The target was a DCD domain-containing protein from Aegilops tauschii subsp. strangulata. Its site comprised a largely nonpolar patch of strands, bordered by loops and helical segments that carried several charged side chains.

Target sequence: VPRNKIDTPPTHHTNRQASSLAAGARTMRFQGPRCSFREDATDMAGAIFMSNSETRDHCFNTGVFGLPPEYGPFVANVKQGMPLFLFDYTFRKLYGVFEAASDGGMDISRTAFRSTGRTYPAQVCFNIVWKCRPLTEDEFFPAIEENYYISKKFYFDLSYQQVC

Starting minibinder, 68 residues: MEDEEEAYERLQRLQKRVEQMFKLIDIFAKRMIEDDDEELEDRIKQIQRMKRKLQEVLMKFVEKILEQ

The two are predicted to dock like this:
């Protein structure tokens, strides 16, 4: 199953059931796989990028969001000026509010995540529009309830396709 | 599926995602107010700018459909 949910690779490492936190989500349903359509670049309104606690700090230190290489097509849909958010899947917190400072692309910064020992080449530069205390899942869930496909897993593209 | 039906479905999905973005922005705006941000006027202008950009994305899509 294509799991363009961003949390698939990191979820496999640290995924735990926190379904009790999402139990208030009434209409959580898997939307079915929807591959990112190329014309979806004109349909994308914003995006949630993903991090763990370590890569989150690197994002803020470098001004770059990054995802594993398989997310290159998703990141290529990000255009400068687009609203962005950052999900820390370790603590399940959503950070905002950001905007893209560049179009998305591959290897914008070769050093941004070097010390993590992993590669996150699908990248976009971002600006902080304003920095808030992060939202808990209960706080942001109502806005993206329809993106959840099973408990604790949701599609990260806020494009107008649920990317598979 | 017919091109017109597919375009309408894409429009509905785009409207939904714009609504989701507005909701997220508003939740963060509420958080900003709770945290007593010292630059509130500038932040409000930034929020309005982001919402206008989102509405423009939607309007450009509508224009494409109407030009068919």

The binder met this site with two helices, the first supplying most of the contacts. All structures and binding effects described here were predicted by computation, not measured. Each mutant was made from the best design so far, called the template, and compared with it.

With Phe28→His, the design was expected to be a far weaker binder. Phe28, on the first helix, had nestled among target Phe85, Leu94, Tyr95, Gly96, Val97, Cys132 and Leu135. The mutant could not be placed reliably, but a smaller, polar ring probably suited this nonpolar pocket poorly.

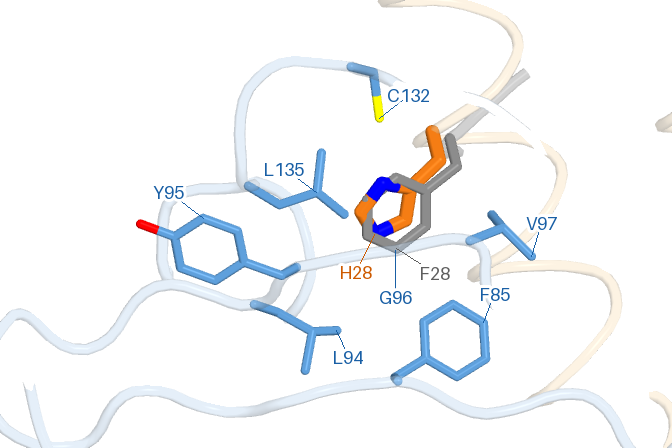
Phe28→His is shown with the old side chain gray, the new one orange, and target residues including Phe85, Val97 and Leu135 blue. The close-ups each come from a single predicted structure, whose polar contacts are dashed; the text goes by what most predictions agree on, which may be fewer bonds.

Phe28→Met was also expected to give a far weaker binder, and its position on the target was uncertain. Methionine is nonpolar but flexible, which suggested that the pocket needed aromatic shape as well as hydrophobicity.

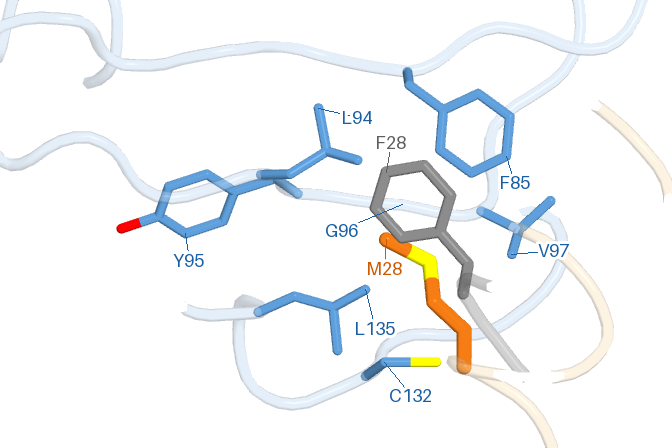
Phe28→Met is shown with target Phe85, Val97 and Leu135.

Lys16→Leu left expected binding about the same, and was not kept. A first-helix salt bridge to target Glu146 gave way to a glancing contact, while binder Met21 reached target Pro83. The lysine's bridge thus seemed dispensable.

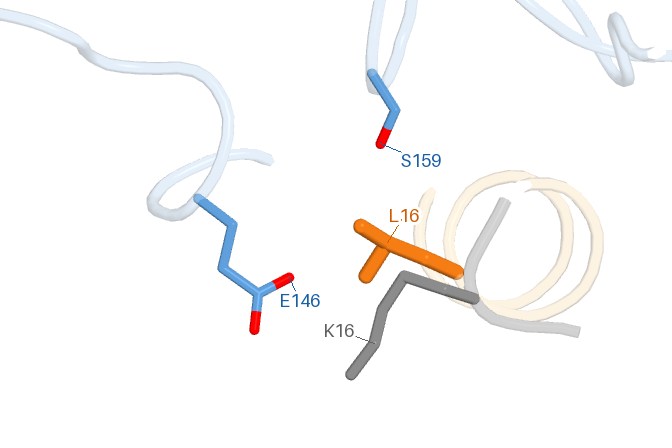
Lys16→Leu is shown with target Glu146 and Ser159.

A weaker binder was expected from Arg10→Tyr. Early in the first helix, arginine had paired with target Asp43 and hydrogen-bonded to the Glu39 backbone. Tyrosine bonded to the target's Ala41 backbone instead, and binder Lys16 lost its salt bridge. This acidic stretch appeared to prefer a positive charge.

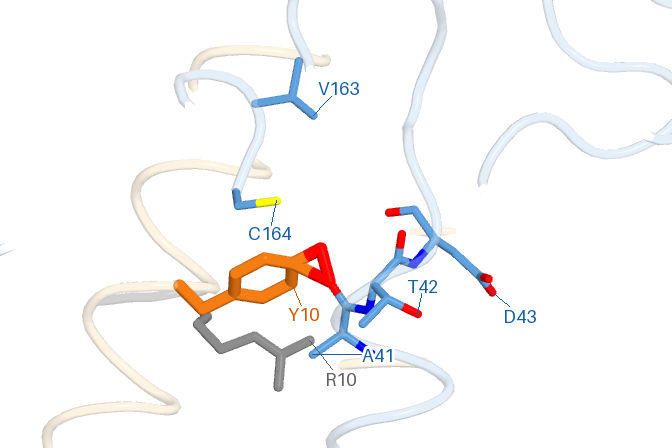
Arg10→Tyr is shown near target Ala41 and Asp43, with the old binder overlaid on the new pose.

The Asp35→Trp mutant was expected to be a weaker binder. Aspartate had formed a salt bridge with target Arg133, whereas tryptophan found no stable partner. Nearby, binder Arg31 lost its hydrogen bond to the Arg133 backbone, so this end of the first helix probably loosened.

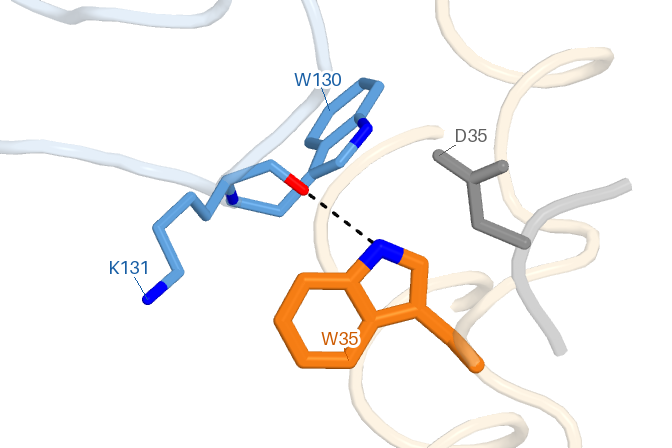
Asp35→Trp is shown near target Trp130 and Lys131, with the old binder overlaid on the new pose.

Met50→Ser, on the second helix, was expected to yield a weaker binder. Methionine had covered target Pro83, Val97 and Val129, while serine only grazed Val129 and Trp130. Binder Ile25 and Ala29 gained contact with Trp130, apparently too little to replace a long nonpolar side chain.

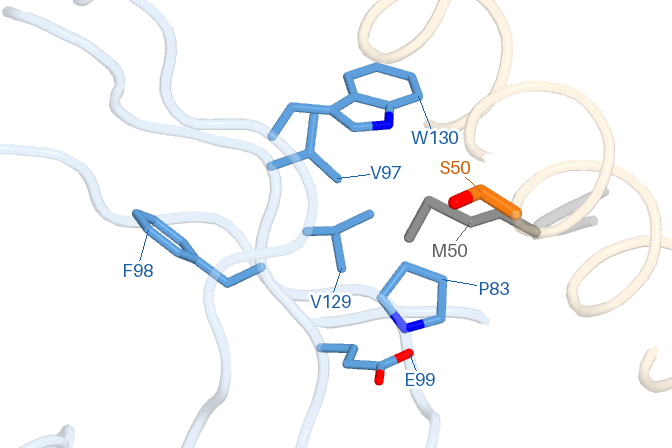
Met50→Ser is shown with target Pro83, Val97 and Val129.

The charge reversal Arg31→Glu was expected to make a weaker binder. Arginine had bridged to target Glu139 and hydrogen-bonded to the backbone of Arg133 and Pro134. Glutamate paired with Arg133, but binder Asp35 lost that partner, and the new negative charge lay near Glu139, where repulsion was likely.

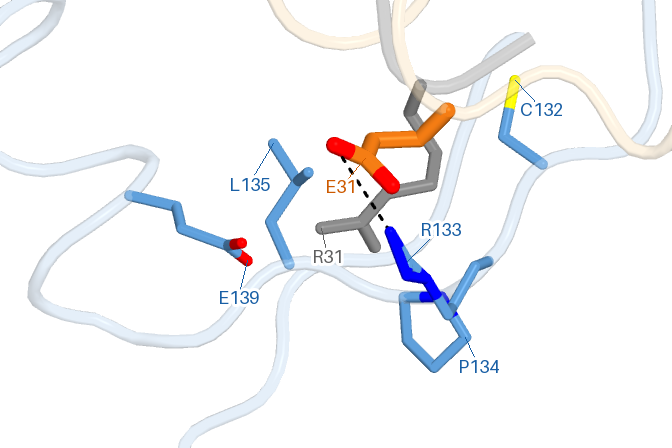
Arg31→Glu is shown with target Arg133, Pro134 and Glu139.

With Arg17→Gln, the design was expected to be a stronger binder. This first-helix arginine had simply rested against target Leu158. Glutamine kept that contact, added Met44 and Ala45, and hydrogen-bonded to Ser159 and the backbone of Asp43, Ala45 and Gly46. Its shorter, neutral side chain seemed to fit between these target loops, and the mutant became the template.

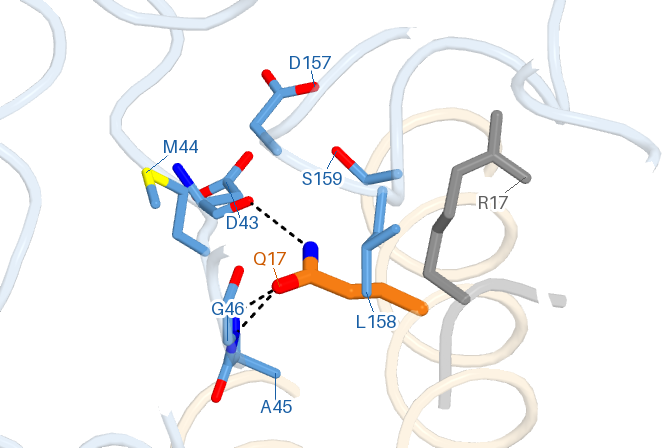
Arg17→Gln is shown with target Asp43, Ala45, Gly46 and Ser159.

A stronger binder was expected from Lys16→Arg. In the new template, lysine had no steady partner. Arginine restored the salt bridge to target Glu146, perhaps through its longer reach, and binder Gln20 gained a hydrogen bond to the same residue. Although binder Gln17 lost some packing, the swap was carried forward.

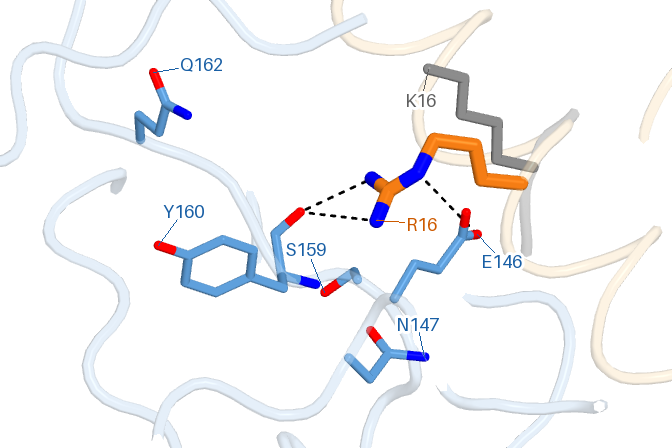
Lys16→Arg is shown with target Glu146 and Asn147.

Phe28→His, repeated on this template, was expected to give a far weaker binder. Histidine touched the same pocket residues as phenylalanine and added hydrogen bonds to the backbone of target Leu94 and Gly96. These presumably did not repay the cost of burying a polar ring, and binder Gln20 and Arg31 also lost hydrogen bonds.

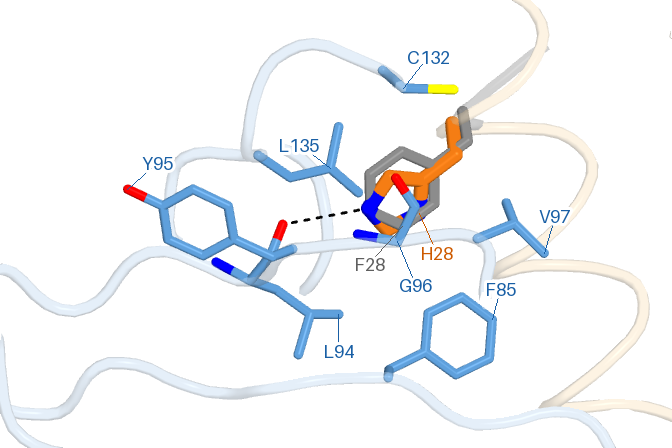
Phe28→His is shown with target Phe85, Leu94 and Gly96.

The Gln17→Ser mutant was expected to be a weaker binder. Serine lay against target Met44 and Ala45 and kept the hydrogen bond to the Ala45 backbone, but lost the bond to Asp43 and the contacts with Leu158 and Ser159. It was probably too short to span both loops.

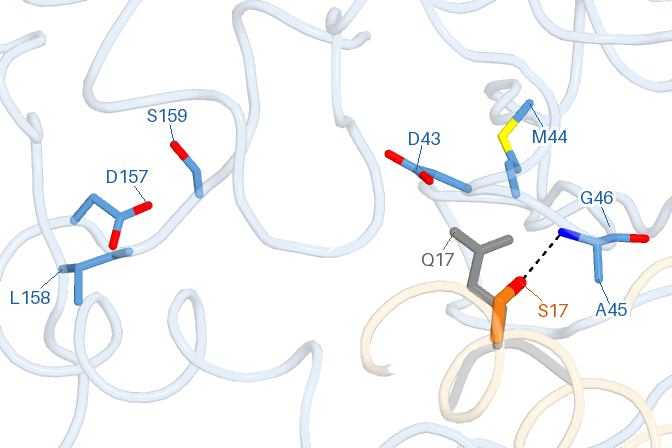
Gln17→Ser is shown with target Asp43, Ala45 and Leu158.

For Leu14→Val, the expectation was a far weaker binder. Leucine had extended from the first helix across target Asp43, Met44 and Ala45, whereas valine merely brushed Asp43. Shorter reach and a lower helix propensity may both have contributed.

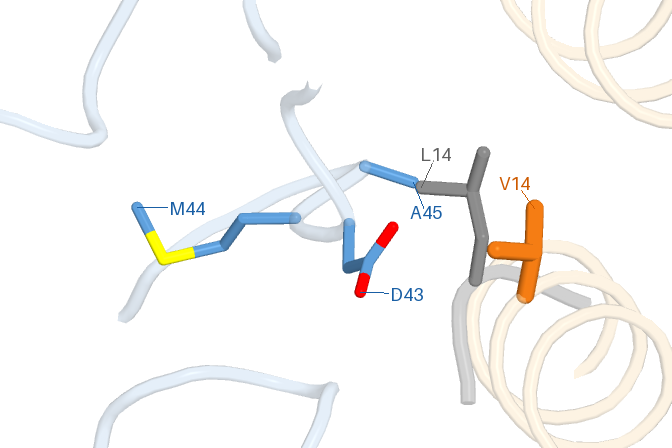
Leu14→Val is shown with target Asp43, Met44 and Ala45.

Ile47→Val was expected to be neither a stronger nor a weaker binder, and the template stood. Both side chains reached from the second helix to target Trp130, so isoleucine's extra methyl group seemed unnecessary.

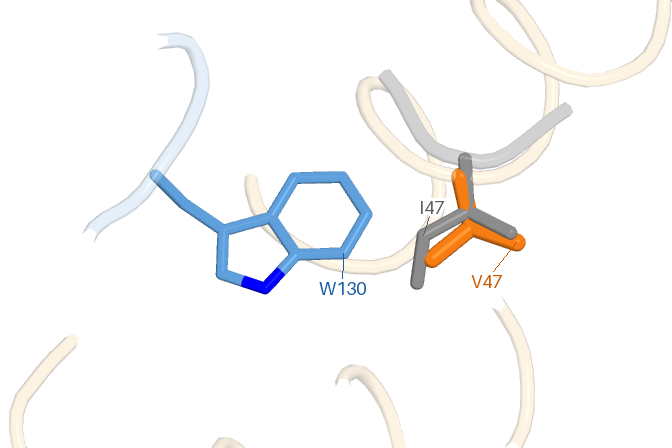
Ile47→Val is shown with target Trp130.

Arg43→Ile, on the second helix, was expected to produce a stronger binder. Arginine had made no lasting target contact in the template. Isoleucine settled against target Trp130, as did binder Ile25, Phe28 and Ala29. This nonpolar enclosure of the indole plausibly outweighed the lost hydrogen bond from binder Gln20 to target Glu146. The mutant became the template.

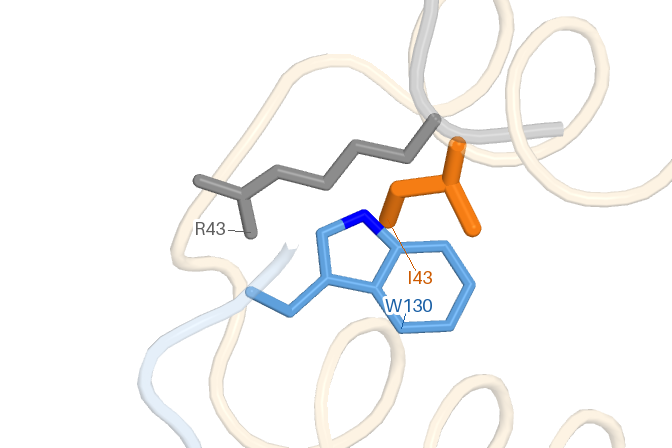
Arg43→Ile is shown with target Trp130.

A weaker binder was expected from Ile33→Asp. Neither residue at this first-helix position held a steady target contact, so direct contacts did not explain the result. Binder Ile25, Phe28 and Ala29 lost touch with target Trp130, hinting that aspartate disturbed the helix or its placement.

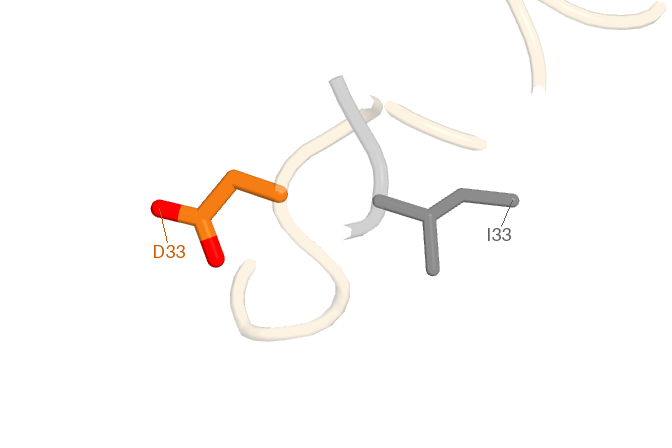
Ile33→Asp is shown with no target residue close enough to draw.

Gln46→Ser left expected binding essentially unchanged and was not adopted. On the second helix, glutamine had touched target Val129 and Trp130. Serine retained only Trp130, suggesting that contact with Val129 from this position mattered little.

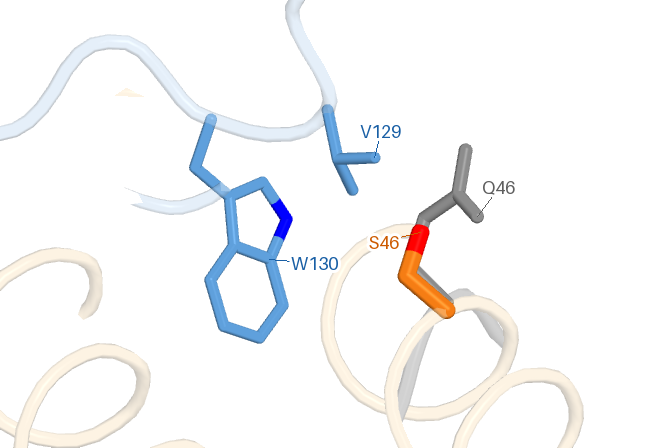
Gln46→Ser is shown with target Val129 and Trp130.

On the template carrying Ile43, Phe28→His was again expected to be a far weaker binder. Histidine stayed in the pocket but lost contact with target Leu94 and Tyr95. New polar contacts from binder Arg10 and Lys64 apparently could not make up for the missing phenyl ring.

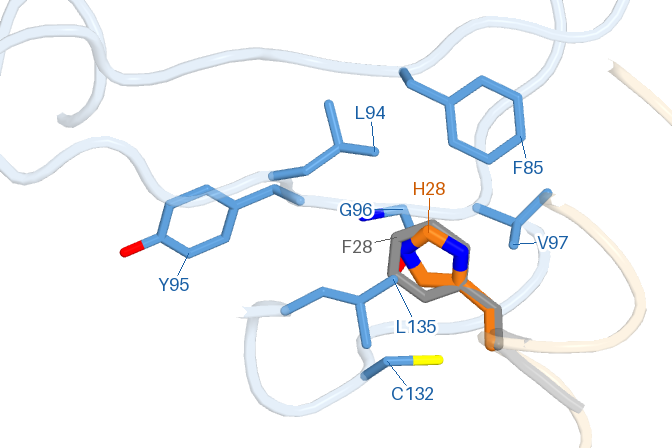
Phe28→His is shown with target Phe85, Leu94 and Tyr95.

The best design carried Lys16→Arg + Arg17→Gln + Arg43→Ile. It was expected to be a far stronger binder than the starting design, and its interface was modelled with confidence.

Final sequence: MEDEEEAYERLQRLQRQVEQMFKLIDIFAKRMIEDDDEELEDIIKQIQRMKRKLQEVLMKFVEKILEQ

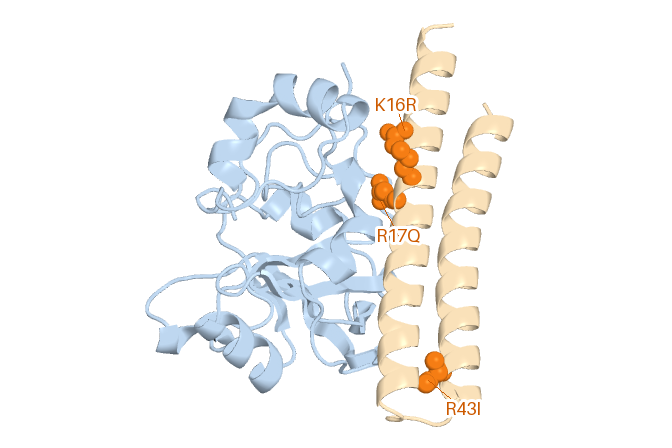
The final complex is shown with the target pale blue, the binder pale orange and the swapped side chains as orange spheres.

Overall, the predictions favored a nonpolar core: binder Phe28 in the pocket lined by target Phe85, Val97 and Leu135, Leu14 against the target's Asp43 loop, and Met50 over its strands. They also favored nonpolar side chains around target Trp130, notably Ile43. At binder position 17, a mid-length amide that bonded to the target backbone fared better than arginine or serine. At the rim they favored complementary charges, with binder Arg10, Arg31 and Asp35 facing target Asp43, Glu139 and Arg133, respectively. Arginine was also preferred at position 16, although its salt bridge did not persist in the final model. Positions 46 and 47 tolerated smaller residues. The predictions argued against replacing Phe28 with a polar ring or flexible chain, shortening Leu14, Gln17 or Met50, removing the charges at positions 10 and 35, reversing the charge at 31, and placing aspartate at 33.